# Swaps in a nanobody against a site-specific integrase

The target is a site-specific integrase from Pseudomonadota, possibly a single domain of it.

Target sequence: MRSQRPNELGKSIERFFREYLPTLRGTSRHTIRNYRDALVLFLRFTSSQTAKAIEDLDLVDFTAKQVQDFLAFLEAERHNGVATRNARLAALHTFSRFLATEQPAYLAELQRVLVPTFLGT

Starting nanobody, numbered sequentially rather than by an antibody scheme: QVQLQESGGGLVQPGGSLRLSCAASGTSVDLLMFGWYRQAPGKERELVASIGFRVRLNYAESVEGRFTISRDNVKNTLYLQMNSLKPEDTAMYYCRDNFRDSWGQGTQVTVSS

Co-folded model of the target and the binder:
């Protein structure tokens, strides 16, 4: 079932790439492209995992558990190297920090997304 | 190239059971996210059950407790065990590789008294 209304996740992704990264953070085009690729791949994974269409994913689907499962999936299925994995995690962390400033109701979950950054401390 | 082949459909009385099979080739059921979907005449295709990475399970509310999704990694086959079948379960049932968006051709299940 497709919704005609943009959801909050979609709106946040649009602002992240159109405003936050290029204007407020001055992020290079190369880095923006890498972050977009990472989020697209994460959304495909989450869509497949939850059996929801990508356009039906929302903030409730952006969880620490989903991020951890995504990273494990990349290692098991796609054989990504450490540098590629860390770059994709960096994209998700940057997006999580952005969301935390805009979505205070999700702050606790978004902070949990940031915690797994350091799996080998 | 992913290929999915469903089987095990048929005609069954209310309260009966069927087990659907989805044989996969060109992909492994072990590490993939698969689902069973159904489409009744005049209705949209809907999720019935899915099994995802690290055995994440999802069931439609209408089938929970009656249907069970599983997989056999040796046979590379996905299953849907359907118990306590009702006339409203009558539909074409499809197997899907959710990550690659690949569909089988479907198998008919008809529940009729």
């Amino acid at each position: 079932m497709r919704s005609q209304r943009p959801n909050e996740l979609g709106k946040s992704i649009e602002r992240f790439f159109r405003e936050y990264l290029p204007t407020l953070r001055g992020t290079s085009r190369h880095t923006i492209r890498n972050y977009r690729d990472a989020l697209v791949l994460f959304l495909r994974f989450t869509s497949s995992q939850t059996a929801k269409a990508i356009e039906d994913l929302d903030l409730v689907d952006f969880t620490a558990k989903q991020v951890q499962d995504f990273l494990a999936f990349l290692e098991a299925e796609r054989h990504n190297g450490v540098a590629t994995r860390n770059a994709r995690l960096a994209a998700l962390h940057t997006f999580s920090r952005f969301l935390a400033t805009e979505q205070p109701a999700y702050l606790a979950e978004l902070q949990r997304v940031l915690v797994p950054t350091f799996l080998g401390t | 190239q992913v290929q999915l082949q469903e089987s095990g459909g048929g005609l069954v009385q209310p309260g009966g059971s069927l087990r659907l099979s989805c044989a996969a080739s060109g992909t492994s059921v072990d590490l993939l996210m698969f689902g069973w979907y159904r489409q009744a005449p005049g209705k949209e295709r809907e999720l019935v059950a899915s099994i995802g990475f690290r055995v994440r399970l999802n069931y439609a509310e209408s089938v929970e407790g009656r249907f069970t999704i599983s997989r056999d990694n040796v046979k590379n086959t996905l299953y849907l065990q359907m118990n306590s079948l009702k006339p409203e379960d009558t539909a074409m049932y499809y197997c899907r590789d959710n990550f690659r968006d690949s569909w089988g051709q479907g198998t008919q299940v008809t529940v009729s008294s």

All structures and outcomes here are computed predictions, and none has been tested by experiment.

## Step 1: F53T

The binder's F53, in CDR2, rests against target F45, D69, A72 and F73, and its backbone hydrogen-bonds to Q49. The swap puts threonine there. Here's what F53T does to this binder: it lowers predicted affinity.

The variant has no reliable placement on the target. A small polar side chain probably cannot cover this largely hydrophobic patch. The starting sequence remains the working design.

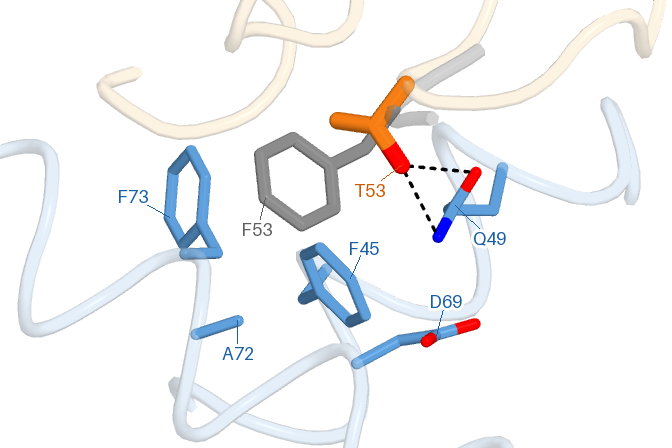
F53T, with the old side chain in gray, the new one in orange, and target F45, Q49, D69, A72 and F73 in blue. Only one of the repeated predictions is pictured each time, with dashes for its possible hydrogen bonds; a bond that most other predictions lack is treated as absent in the text.

## Step 2: F99L

Leucine replaces the binder's F99, a CDR3 residue that lies against target R44, F45, S48 and F73 and makes a backbone hydrogen bond to S48. Next to the working design, the F99L variant is predicted to bind worse.

Its bound position is uncertain. Leucine is still hydrophobic, so the loss may reflect a need for a broad, flat ring beside the target's phenylalanines. F99 stays.

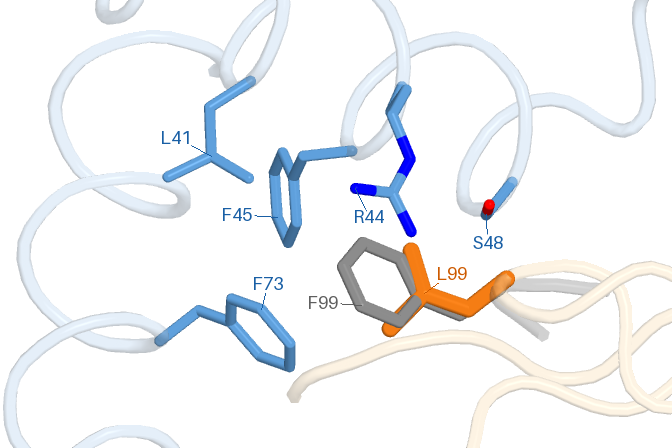
F99L laid onto the earlier design's pose, with target L41, R44, F45, S48 and F73.

## Step 3: F53L

The binder's F53, whose contacts include target F45, A72 and F73, becomes leucine. Here's the takeaway for F53L: modelled binding deteriorates.

No dependable complex emerges. Leucine is larger and greasier than threonine, yet it also falls short, which suggests that hydrophobicity alone is insufficient here. The swap is dropped.

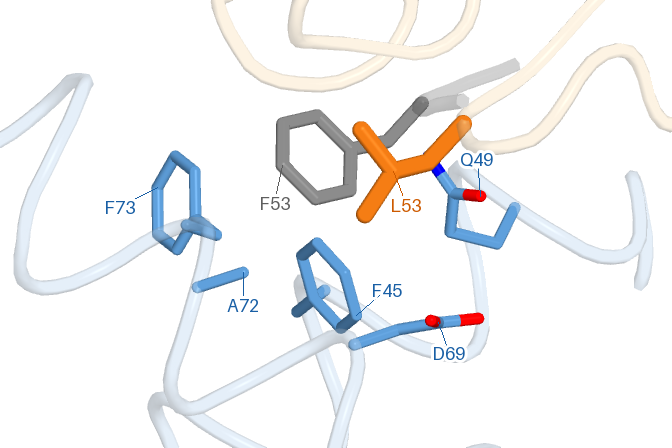
F53L beside target F45, Q49, D69, A72 and F73.

## Step 4: N98A

The binder's N98, in CDR3, sits against target S48, with hydrogen bonds involving the backbone of each residue. It is cut back to alanine. In the modelled complex, N98A is an affinity-reducing change.

The variant cannot be placed with confidence. Alanine has no side-chain amide, so it likely gives up part of the hydrogen bonding that holds CDR3 at S48. N98 is retained.

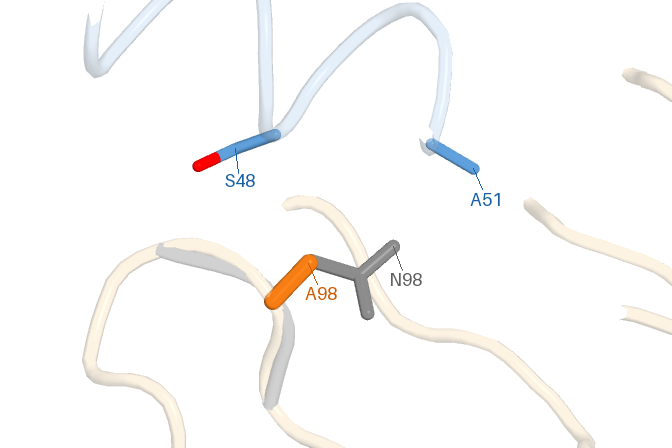
N98A laid onto the earlier design's pose, with target S48 and A51.

## Step 5: G52V

Valine replaces the binder's G52, which only grazes target Q49. The G52V variant shows reduced predicted binding.

The pose is too uncertain to read new contacts. A branched side chain may crowd this spot, or it may disturb a CDR2 backbone shape that positions the neighbouring F53. Glycine stays.

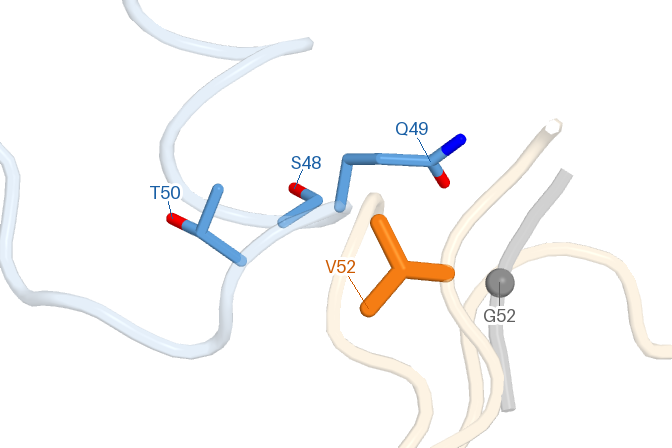
G52V laid onto the earlier design's pose, with target S48, Q49 and T50.

## Step 6: S28N and L32T

Both swaps fall in the binder's CDR1. S28 has no lasting contact with the target, and L32 just brushes target E77. For S28N and L32T together, the direction of predicted binding is upward.

N28 remains out of steady contact, while T32 lightly touches target F73. These contacts do not explain the gain, and neither swap can be credited alone. Both enter the working design.

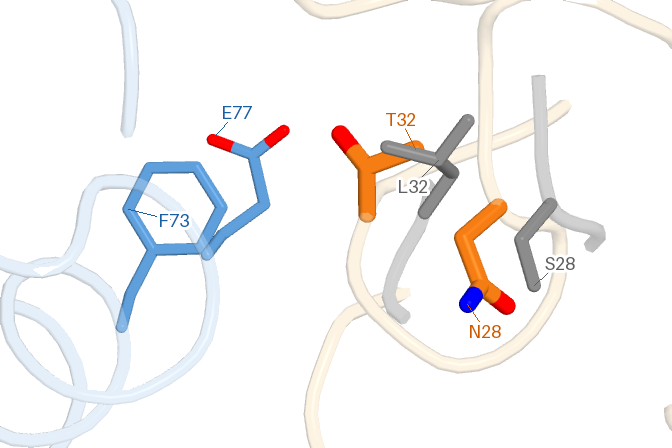
L32T and S28N, with target F73 and E77.

## Step 7: F53L

In the updated working design, the binder's F53 meets target F45, A72, F73 and A76 and keeps its backbone hydrogen bond to Q49. Here's what F53L does to this binder: it sharply lowers predicted affinity.

The leucine variant again finds no well-defined placement. The CDR1 changes apparently do not relieve the need for the ring, and F53 is kept.

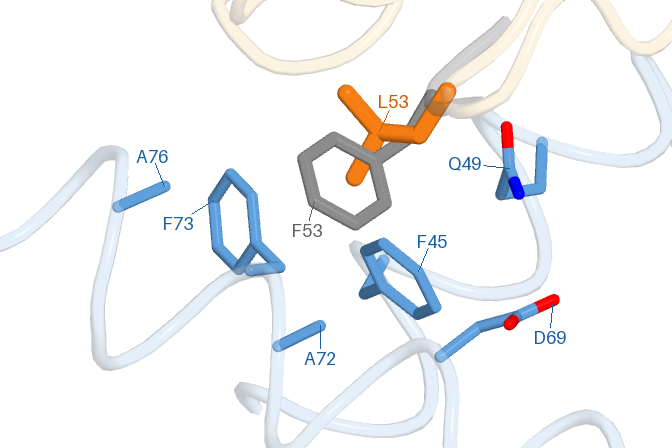
F53L among target F45, Q49, D69, A72, F73 and A76.

## Step 8: L31I

The binder's L31, in CDR1, leans on target E77. Isoleucine is the same size but branches closer to the backbone. Next to the working design, the L31I variant is expected to bind better.

I31 keeps the E77 contact and also reaches target F73 and A76. Meanwhile, the binder's F53 leaves A76 and regains target D69. The different branching probably fits this face of the helix more closely, letting I31 and F53 cover adjoining stretches. L31I is carried forward.

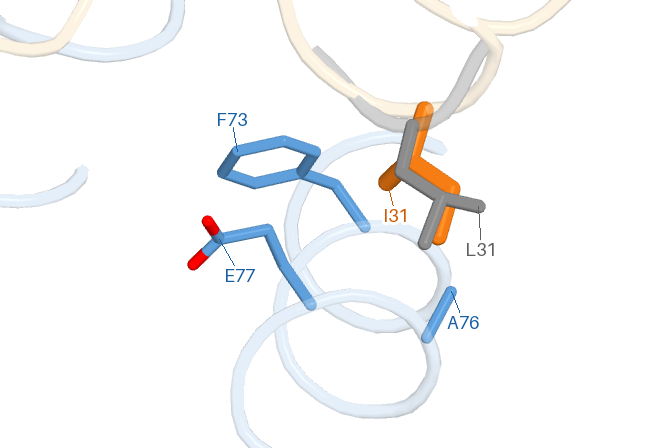
L31I beside target F73, A76 and E77.

## Step 9: M33R

Arginine replaces the binder's M33, a CDR1 residue nestled among target F45, S48, Q49 and F73. The takeaway for M33R is that predicted binding deteriorates greatly.

No trustworthy bound arrangement results. The likely problem is a bulky charged group in a partly aromatic site, where none of methionine's partners offers an opposite charge. M33 stays.

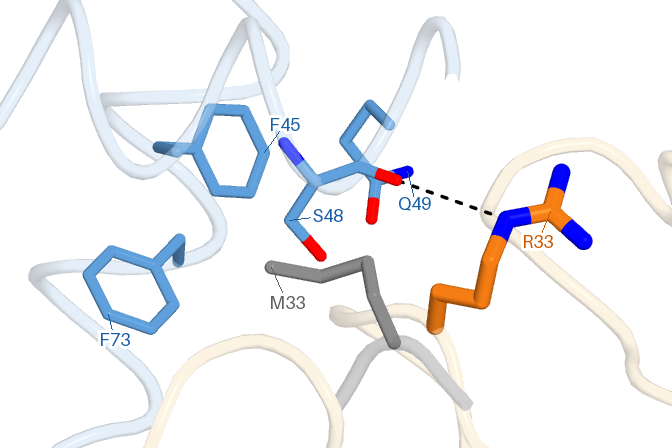
M33R among target F45, S48, Q49 and F73.

## Step 10: N58I

The binder's N58, in CDR2, hydrogen-bonds to the backbone of target Q49. It becomes isoleucine. In the computed complex, N58I is an affinity-enhancing change.

I58 gives up that bond and settles against target T50. Nonpolar contact with threonine may be worth more here than a hydrogen bond for which water can compete. N58I joins the working design.

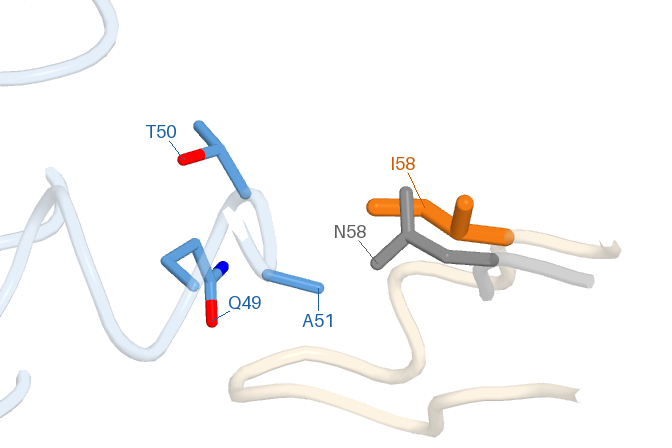
N58I near target Q49, T50 and A51.

## Step 11: F53M

Methionine replaces the binder's F53, which currently contacts target F45, D69, A72 and F73 and bonds through its backbone to Q49. For F53M, the direction of predicted binding is steeply downward.

M53 keeps the backbone bond and touches F45, Q49, A72 and F73, but not D69. Elsewhere, binder I31 loses target F73, and binder F99 loses a backbone hydrogen bond that it makes to target R44 in the working design. The rigid ring may therefore help seat the other loops in a way that a flexible chain cannot. The swap is discarded.

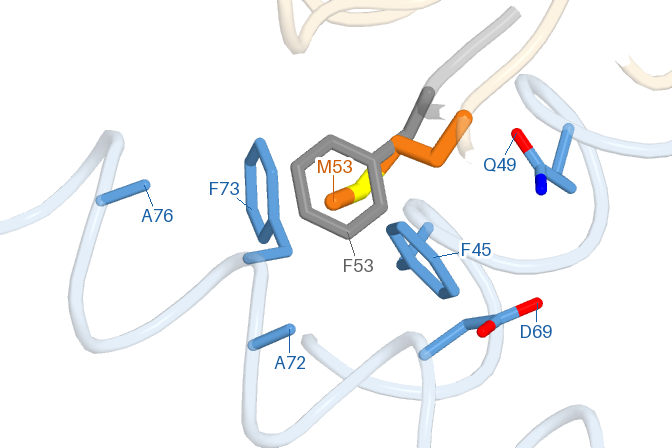
F53M with target F45, Q49, D69, A72, F73 and A76.

## Step 12: I31Y and R100Y

The binder's I31 lies against target F73, A76 and E77, and its CDR3 residue R100 forms a salt bridge with E77. Both become tyrosine. The variant shows greatly reduced binding in the prediction.

Y31 retains A76 and E77 but loses F73, and Y100 makes a hydrogen bond to E77 in place of the salt bridge. Poorer packing, the missing charge pair or both could be responsible. Neither swap is kept.

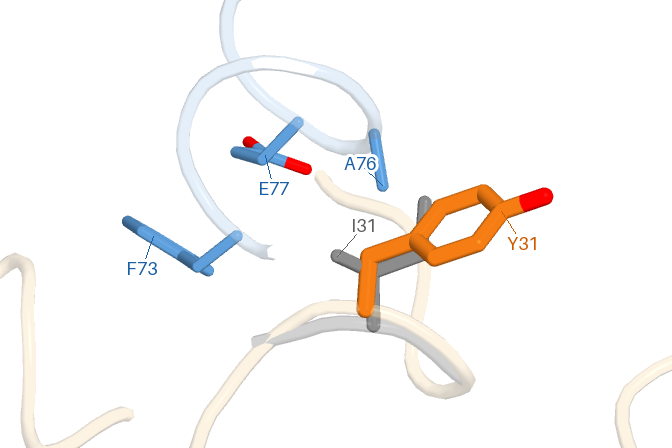
I31Y beside target F73, A76 and E77.

## Step 13: F53L

With I31 and I58 now in place, leucine replaces the binder's F53 over target F45, D69, A72 and F73. Here's what F53L does in this setting: it lowers computed affinity by a wide margin.

L53 holds on to F45, F73 and the backbone bond to Q49, but loses D69 and A72. As with methionine, binder I31 parts from target F73, and binder F99 loses its bond to target R44. Every replacement tried here fits the inference that phenylalanine's size and shape support the wider interface. F53 remains.

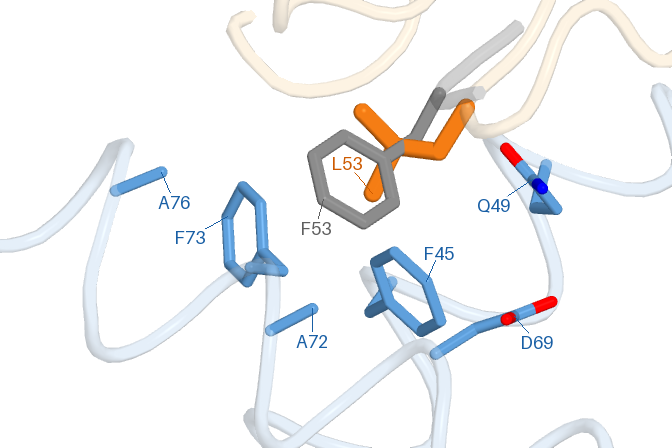
F53L with target F45, Q49, D69, A72, F73 and A76.

## Step 14: N98V and R100Y

In the binder's CDR3, valine replaces N98, which hydrogen-bonds with target S48, and tyrosine replaces R100, which pairs with target E77. Next to the working design, this variant is predicted to bind far worse.

Its position on the target is unresolved. Each swap removes a polar feature, the amide or the positive charge. The result is consistent with steps 4 and 12, but the cost cannot be divided between the swaps. Both are dropped.

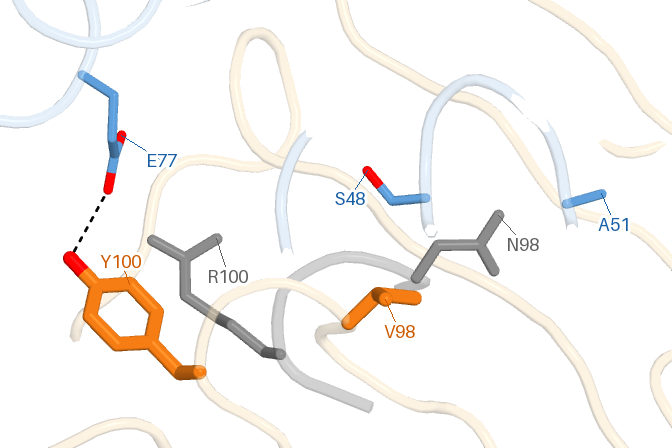
R100Y and N98V, with target S48, A51 and E77.

## Step 15: I58S

The binder's I58, resting on target T50, becomes serine. Here's the takeaway for I58S: binding is predicted to deteriorate.

S58 makes no persistent target contact. Serine is probably too short to supply either isoleucine's packing or the original asparagine's hydrogen bond. I58 stays.

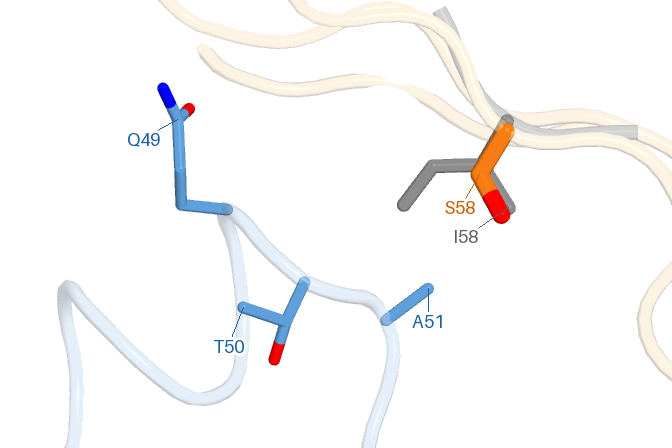
I58S near target Q49, T50 and A51.

## Step 16: T32I

Isoleucine replaces the binder's T32, which now skims target F73 and E77. In the modelled complex, T32I is an affinity-reducing change.

I32 has no steady contact with the target, but losing such faint contacts explains little. Together with step 6, the result hints that a small polar residue suits this part of CDR1 better than a larger aliphatic one. T32 is kept.

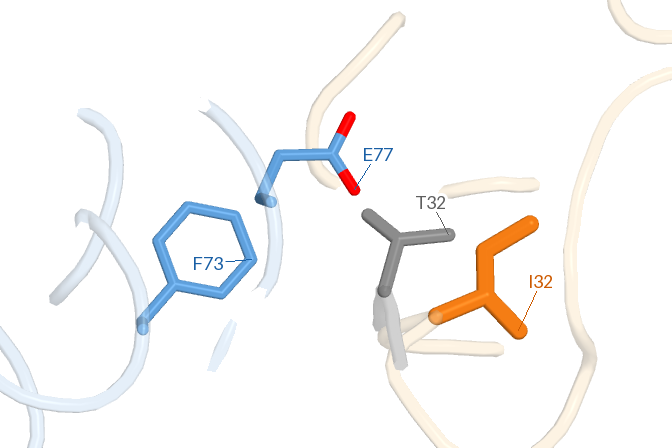
T32I with target F73 and E77.

## The final design

The best design overall is the one from step 10, carrying S28N, L31I, L32T and N58I. It is predicted to bind far better than the start, and its modelled interface is moderately confident.

Final sequence: QVQLQESGGGLVQPGGSLRLSCAASGTNVDITMFGWYRQAPGKERELVASIGFRVRLIYAESVEGRFTISRDNVKNTLYLQMNSLKPEDTAMYYCRDNFRDSWGQGTQVTVSS

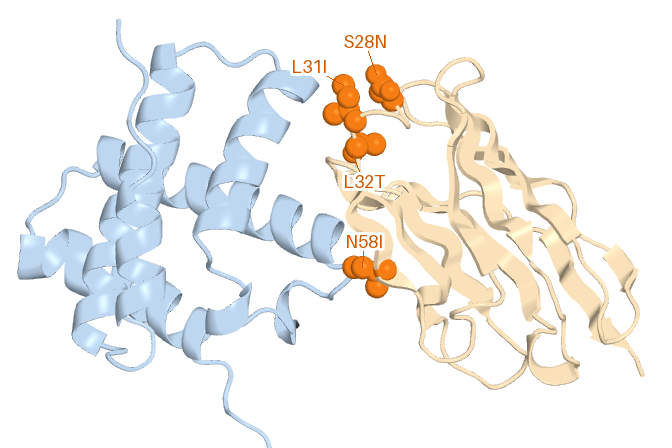
The final complex, with the target in pale blue, the binder in pale orange, and side chains that differ from the start as orange spheres.

## What this target wants from a binder

The predictions favor a hydrophobic core over the helical surface around target F45 and F73, built from binder F53, F99 and M33. The evidence is strongest for phenylalanine at 53, where threonine, leucine and methionine all fare worse. Leucine at 99 and arginine at 33 are also swaps to avoid.

At the edges, the predictions favor isoleucine at binder position 31, against target F73, A76 and E77, and at position 58, against target T50. Asparagine and serine both do less well at 58.

Among polar contacts, they favor keeping binder N98 for its hydrogen bonds with target S48. The salt bridge from binder R100 to target E77 also looks worth keeping, although R100 changes only alongside other swaps, as does I31 when it becomes tyrosine. Binder R54, R56 and L47 contact target D69, Q49 and A51, respectively, but their importance is untested.

Positions with little direct contact matter too: the predictions favor glycine over valine at binder position 52 and threonine over isoleucine at 32, so added bulk is best avoided at both.